Interviewer: The target is a bacterial diadenosine hexaphosphate hydrolase: MGGVERVLAASAVITDDAGRVLLVLRGEEPEKGCWSVPGGSAEPGETPAQTARREAWEETGLHVEIGQELWTVDVPTGDGRVFEIHDFAATVTAGNLTPGDDADDARWFTPDELTQVPLTTSLLDYLALAGIVPAR

The starting nanobody is: EVQLVESGGGLVQPGGSLTLSCAASGSISGKYNVAWYRQAPGKKRELVAEISRGGVTKYMDSVKGRFTISRDNAKNSVYLQMNSLRAEDTAVYYCAAIRIKGFGVLSTHWGQGTLVTVSS

Structure prediction before any mutation:
Amino acid sequence: MGGVERVLAASAVITDDAGRVLLVLRGEEPEKGCWSVPGGSAEPGETPAQTARREAWEETGLHVEIGQELWTVDVPTGDGRVFEIHDFAATVTAGNLTPGDDADDARWFTPDELTQVPLTTSLLDYLALAGIVPAR
Amino acid sequence: EVQLVESGGGLVQPGGSLTLSCAASGSISGKYNVAWYRQAPGKKRELVAEISRGGVTKYMDSVKGRFTISRDNAKNSVYLQMNSLRAEDTAVYYCAAIRIKGFGVLSTHWGQGTLVTVSS
């Protein structure tokens, strides 16, 4: 019996010393106009940590150090495969914030601000579970 | 927003060749993996070949050595060169642009399909 093929993906949950979280604004459906963490699918041969670091740079212009893994989520691809998405804590080491070509904007948010803007589905709950925003 | 148009399908004899093209109306360069799928009558759609945003290719076993996927980012297009065609390759071929971004948001954009018939 063959298992379901899994395709690796990763995201970076970038925070600073002030407790802010860096998010990118989606410019494409689904969930256009919602804020999310930078992330995407792995290139062949990449680990999830390498993917998170590369996607952070591509979408924000920032170089990050990848820390602990915060959570993993599964998203069906619709063709019998599943994206296995690893989300990592990350901190900025260099670069200047510049939204990538495929993001409409990139901004730092305080935890209070995160409850006042549209986030992609379930993101706020996961940030709360990881202790990045207060639990609700 | 991304719209895909396939072309190049047709009727061909066994052993013949076709080149399928997938032209995108929005930029897919550096953003999407692009895949060719096919669906024969009465069968489920199956992944035939995929080219990653970084240019790395992957093929189903039955087409390895006969089909070649390639992308031309300057022309915003992806191609499937099909050689040594067999009757079992008869299907409607679809291109798809696929990416997952942010916190698990999956985007898939499909073309309308182009028919390939392999028959003597």
């Amino acid at each position: 019996m063959g298992g379901v093929e899994r395709v690796l993906a990763a995201s970076a949950v970038i925070t600073d010393d002030a407790g802010r979280v860096l998010l990118v604004l989606r410019g494409e459906e689904p969930e256009k106009g919602c804020w999310s963490v930078p992330g995407g699918s792995a290139e062949p041969g990449e680990t999830p940590a390498q993917t998170a670091r590369r996607e952070a740079w591509e979408e924000t212009g920032l170089h990050v150090e990848i820390g602990q893994e915060l959570w993993t989520v599964d998203v069906p691809t619709g063709d019998g495969r599943v994206f296995e998405i690893h989300d990592f804590a990350a901190t900025v080491t260099a670069g200047n914030l510049t939204p990538g070509d495929d993001a409409d904007d990139a901004r730092w948010f305080t935890p209070d601000e995160l409850t006042q803007v549209p986030l992609t589905t379930s993101l706020l709950d996961y940030l709360a579970l990881a202790g990045i925003v207060p639990a609700r | 927003e991304v719209q895909l148009v396939e072309s190049g399908g047709g009727l061909v004899q066994p052993g013949g060749s076709l080149t399928l093209s997938c032209a995108a109306s929005g930029s897919i360069s550096g953003k999407y993996n692009v895949a060719w799928y096919r669906q024969a009558p009465g069968k489920k759609r199956e992944l035939v070949a995929e080219i990653s945003r970084g240019g790395v290719t992957k093929y189903m076993d039955s087409v390895k050595g006969r089909f070649t996927i390639s992308r031309d980012n300057a022309k915003n297009s992806v191609y499937l060169q099909m050689n040594s065609l067999r009757a079992e390759d008869t299907a409607v071929y679809y291109c798809a642009a696929i990416r997952i971004k942010g916190f698990g948001v999956l985007s898939t954009h499909w073309g309308q399909g182009t028919l390939v018939t392999v028959s003597s």

Designer: Every structure here is a computed model, and every binding outcome is a prediction rather than a measurement.

Interviewer: In the binder's CDR3, Phe103 rests against target Trp71, Ser122, Leu123 and Tyr126, and Leu106 against target Thr77 and Phe83, numbering each chain sequentially. Would you expect Phe103Val+Leu106Val to bind less well?

Designer: No, comparable binding is expected, so the start remains the current lead. Val103 keeps only Trp71 and Tyr126, while Val106 adds target Val75. The effects may offset each other.

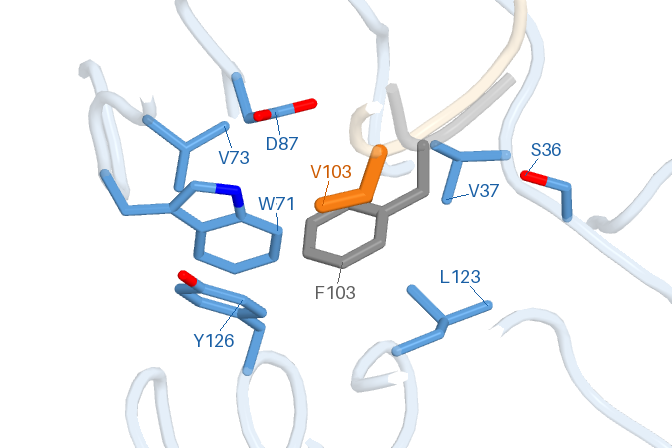
Phe103Val is shown near target Trp71, Leu123 and Tyr126, with the old side chain gray, the new one orange and target residues blue. Only one of the repeated predictions is pictured each time, with dashes for its possible hydrogen bonds; a bond that most other predictions lack is treated as absent in the text.

Interviewer: CDR2's Arg53 forms salt bridges with target Glu43, Glu55 and Glu58. Does Arg53Lys improve recognition?

Designer: Yes, predicted recognition improves, and the mutation is kept. Lysine retains only the Glu55 bridge, but packs against and hydrogen-bonds to target Ser41. Its smaller charged tip may fit better.

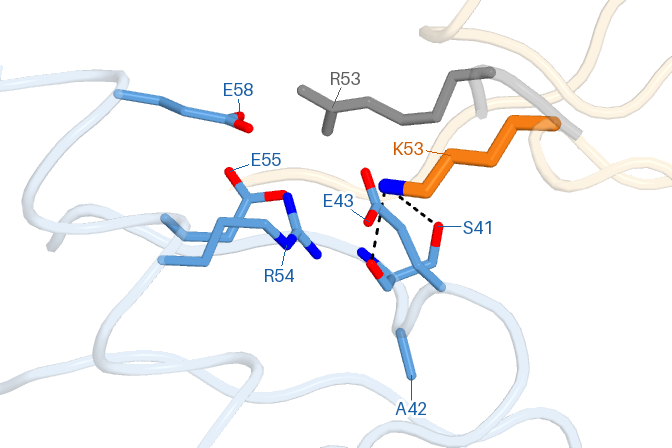
Arg53Lys is shown with target Ser41, Glu43, Glu55 and Glu58.

Interviewer: Binder Leu106 meets target Thr77 and Phe83, while CDR3's Thr108 has no lasting partner. Would Leu106Pro+Thr108Val be worth keeping?

Designer: Yes, modelled binding improves, and both carry forward. Pro106 adds target Val75, and Val108 meets target Gly78. Proline may steady the loop, though this mutant cannot separate their contributions.

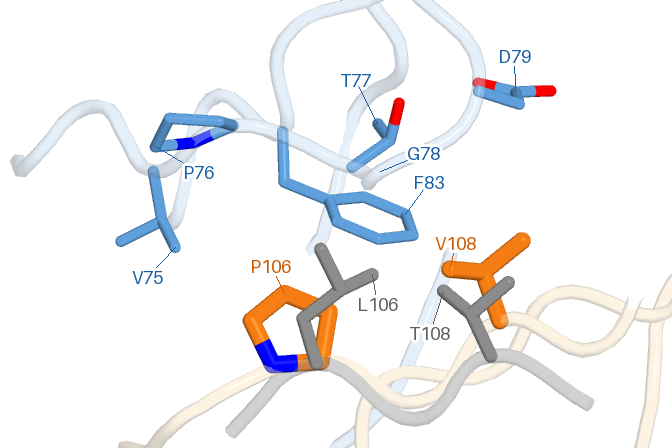
Leu106Pro+Thr108Val is shown with target Val75, Thr77, Gly78 and Phe83.

Interviewer: CDR1's Lys31 pairs with target Glu28 and touches target Asp102. Is weaker binding predicted for Lys31Arg?

Designer: No, similar binding is predicted, so lysine stays. Arginine keeps both contacts and adds a hydrogen bond to the backbone of target Asp101. Either positive side chain seems adequate.

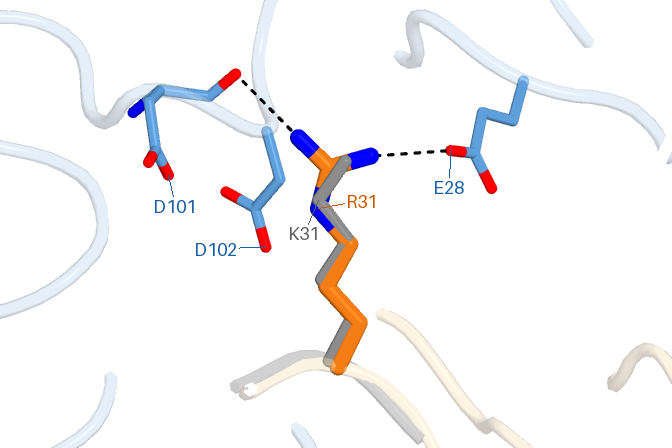
Lys31Arg is shown with target Glu28, Asp101 and Asp102.

Interviewer: Next door, binder Tyr32 only grazes target Glu28. Does Tyr32Lys improve recognition?

Designer: No, predicted recognition becomes far worse. Lys32 forms a salt bridge with Glu28, but binder Lys31 loses its own, and binder Lys101 loses its bridge to target Asp102. The added charge may disrupt existing pairings.

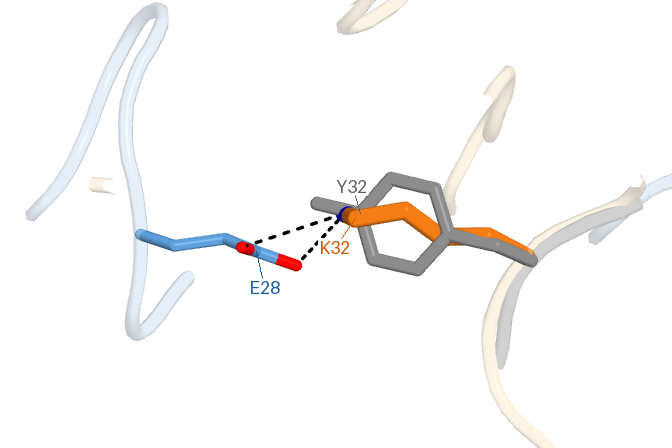
Tyr32Lys is shown with target Glu28.

Interviewer: Binder Val108 lies against target Gly78. Would Val108Tyr be worth adopting?

Designer: No, computed binding drops sharply. Tyrosine hydrogen-bonds to target Asp79 and the Thr77 backbone, but binder Ile98 loses its packing against Asp79, and binder Tyr37 its bond to that residue's backbone. The ring probably crowds its neighbours.

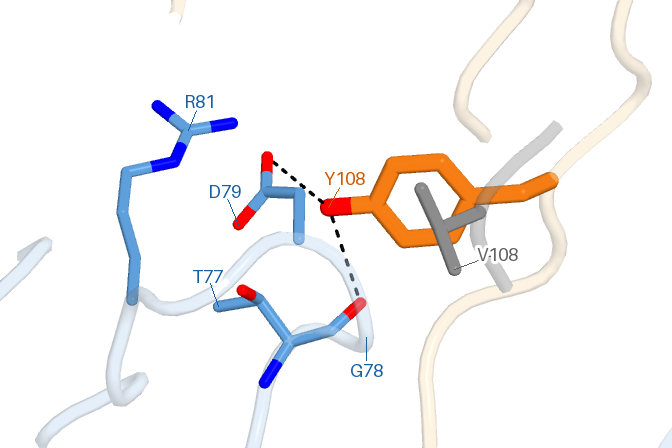
Val108Tyr is shown with target Thr77, Gly78 and Asp79.

Interviewer: Returning to binder Tyr32 and its faint contact with target Glu28, would you expect Tyr32Phe to bind less well than the current lead?

Designer: No, expected binding is about equal, and tyrosine stays. Phenylalanine makes no persistent target contact. The hydroxyl appears dispensable, and an uncharged ring may leave nearby salt bridges undisturbed.

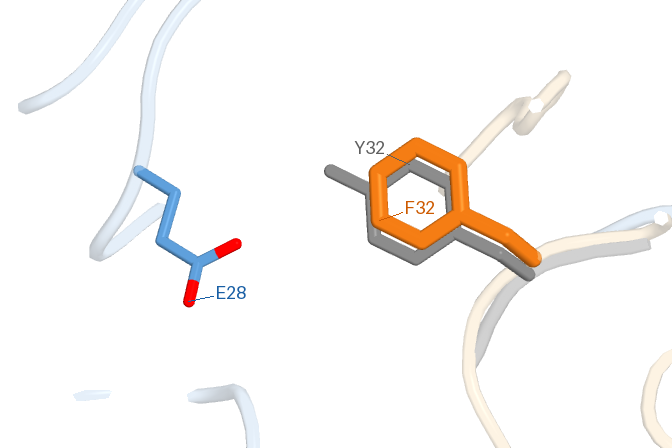
Tyr32Phe is shown with target Glu28.

Interviewer: CDR3's Gly104 brushes target Glu31, Val75 and Thr120. Does Gly104Ser give better recognition?

Designer: Yes, predicted recognition improves, making this the current lead. Serine hydrogen-bonds to Glu31 and packs against Thr120, although binder Val105 loses backbone bonds to target Arg26 and Glu31. The new contacts or reduced flexibility could explain the gain.

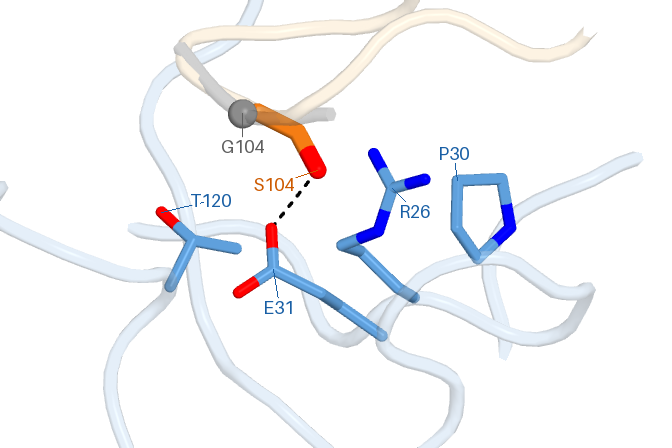
Gly104Ser is shown with target Arg26, Glu31 and Thr120.

Interviewer: CDR2's Ser52 hydrogen-bonds to target Glu43. Would Ser52Arg be worth keeping?

Designer: No, modelled binding declines steeply. Arginine trades that bond for a salt bridge with target Glu5 and comes close to target Arg81. Repulsion and bulk may outweigh the new pairing.

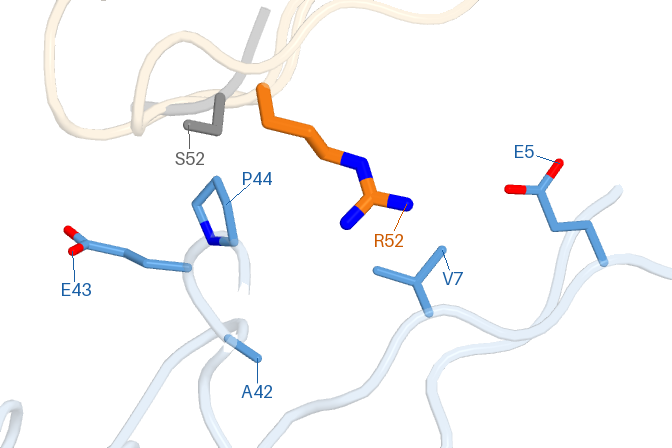
Ser52Arg is shown with target Glu5, Glu43 and Pro44.

Interviewer: Binder Pro106 sits against target Val75, Thr77 and Phe83. Is weaker binding expected from the reversal, Pro106Leu?

Designer: Yes, far weaker binding is predicted. Leucine touches the same residues, but elsewhere binder Lys31 loses target Glu28, and binder Tyr37 and Ile98 lose contacts with target Asp79. Proline's value probably lies in shaping the loop.

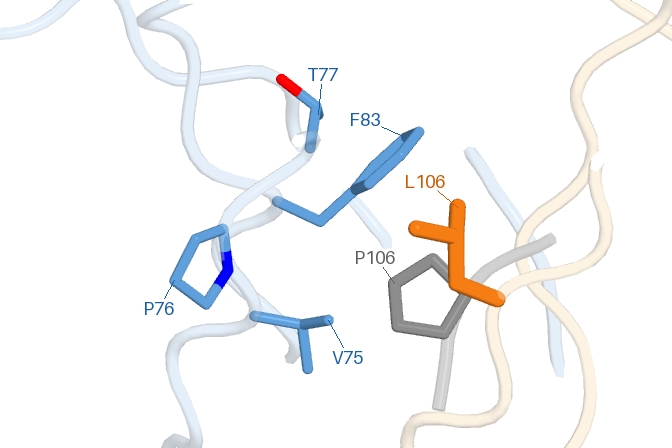
Pro106Leu is shown with target Val75, Thr77 and Phe83.

Interviewer: CDR3's Ser107 just reaches target Pro30. Does Ser107Lys improve recognition?

Designer: No, predicted recognition worsens. Lysine packs more fully against Pro30, and binder Lys53 gains a bond to the backbone of target Ser41, so the contacts don't explain the decline.

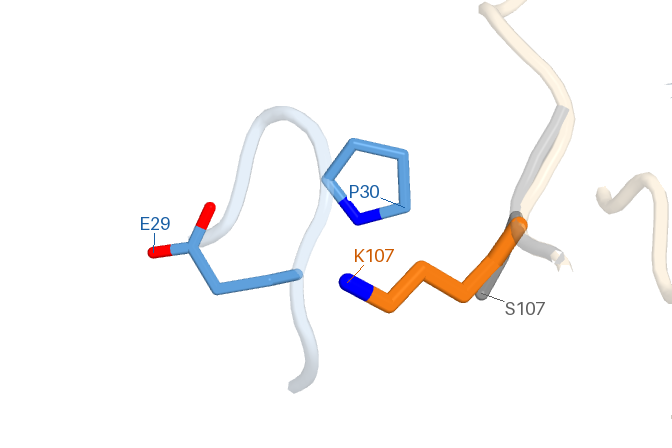
Ser107Lys is shown with target Glu29 and Pro30.

Interviewer: CDR3's Gly102 hydrogen-bonds to target Gly39, backbone to backbone. Would Gly102Ile be worth adopting?

Designer: No, computed binding is much poorer. The mutant cannot be placed reliably on the target, so its contacts are unknown. Such a close backbone approach likely leaves no room for a branched side chain.

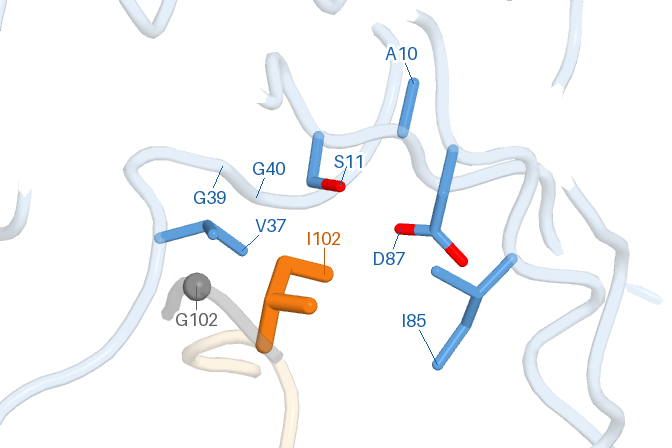
Gly102Ile is shown with target Ser11, Gly39 and Gly40.

Interviewer: Binder Phe103 now nestles among target Trp71, Val73, Ser122, Leu123 and Tyr126. Would you expect Phe103Ile to bind less well?

Designer: Yes, weaker binding is expected. Isoleucine keeps the backbone bonds to target Ser36 and Thr120, but packs against target Val37, Trp71 and Asp87, losing the other partners. The ring may span this largely hydrophobic pocket better. Still, valine is tolerated alongside Leu106Val in the starting design, so context seems to matter.

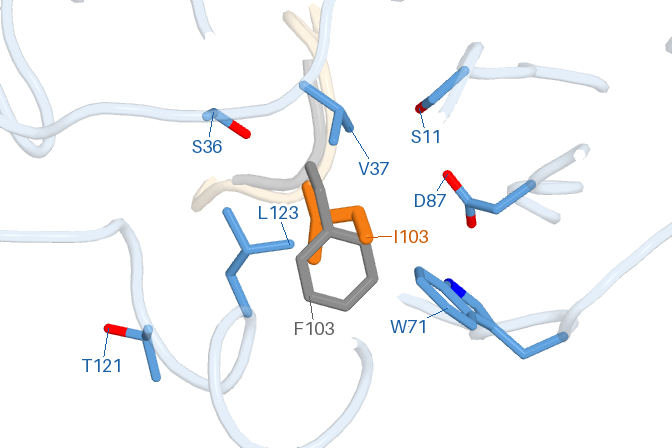
Phe103Ile is shown with target Val37, Trp71, Asp87 and Leu123.

Interviewer: Binder Phe103 occupies that pocket, while framework Glu50 forms a salt bridge with target Arg81. Does Glu50Lys+Phe103Asn improve recognition?

Designer: No, predicted recognition is far worse, and no dependable bound arrangement emerges. Lysine could repel Arg81, and polar asparagine may suit the pocket poorly, but neither can be blamed individually.

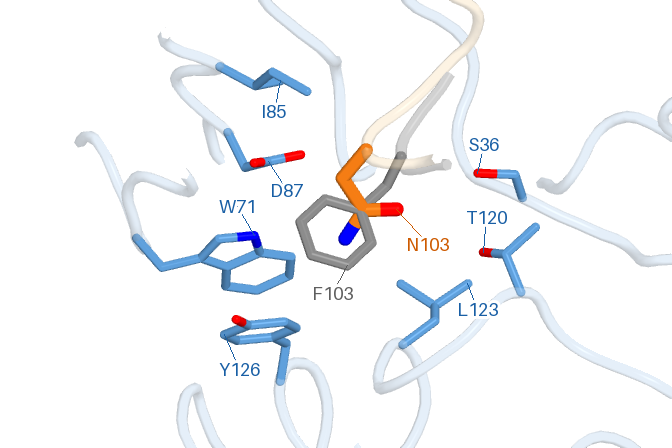
Phe103Asn is shown with target Trp71, Leu123 and Tyr126.

Interviewer: Binder Ser104 bonds to target Glu31 and touches target Thr120. Would Ser104Pro be worth keeping?

Designer: Not especially; modelled binding barely changes, so serine stays. Proline only skims target Val75, Ile85, Thr120 and Thr121. Since it matches serine without the Glu31 bond, both may help by being less flexible than glycine.

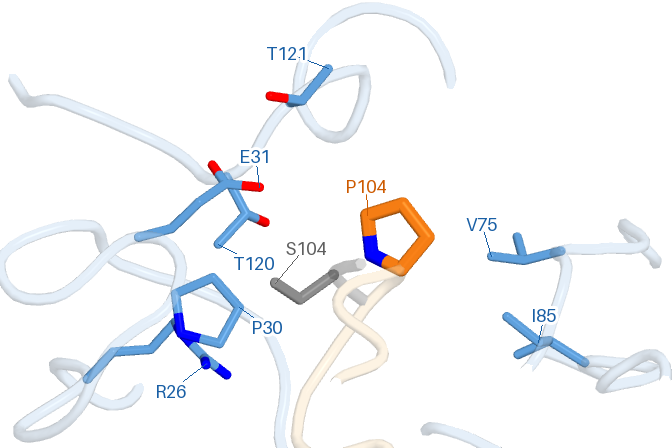
Ser104Pro is shown with target Glu31, Val75, Ile85 and Thr120.

Interviewer: Which design ranks highest overall?

Designer: The one carrying Arg53Lys+Gly104Ser+Leu106Pro+Thr108Val, which has a confidently modelled interface and is predicted to bind far better than the start: EVQLVESGGGLVQPGGSLTLSCAASGSISGKYNVAWYRQAPGKKRELVAEISKGGVTKYMDSVKGRFTISRDNAKNSVYLQMNSLRAEDTAVYYCAAIRIKGFSVPSVHWGQGTLVTVSS

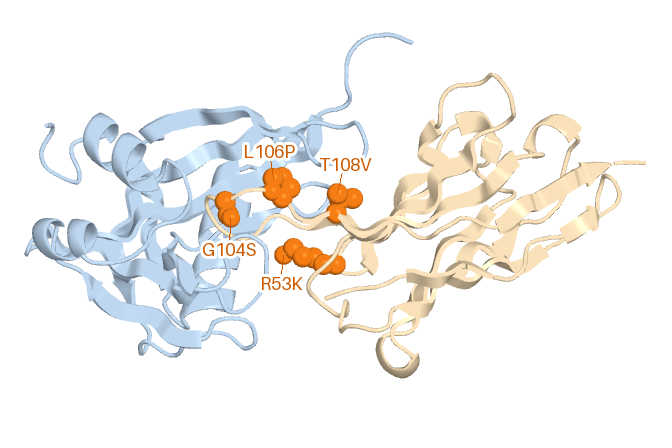
The whole final complex is shown with the target pale blue, the binder pale orange and the side chains that differ from the start as orange spheres.

Interviewer: What does this target want from a binder?

Designer: The predictions favor a closely fitting, probably restrained CDR3. That means glycine at 102 against target Gly39, phenylalanine at 103 in the pocket around target Trp71, serine or proline at 104, and proline at 106 against target Val75, Thr77 and Phe83. Binder Ile98 and Ile100 add hydrophobic packing, and compact valine fits at 108, though its own benefit is not isolated.

Around that core, the models pair binder Lys31, Arg99 and Lys101 with the acidic patch of target Glu28 and Asp102, and binder Tyr37 and Glu50 with target Asp79 and Arg81. They favor serine at binder position 52 and lysine at 53, and accept lysine or arginine at 31 and tyrosine or phenylalanine at 32.

They disfavor bulk at 102 and 108, leucine at 106, and added positive side chains at 32, 52 and 107. Even on this acidic surface, a new salt bridge can accompany poorer predicted binding when existing contacts are lost.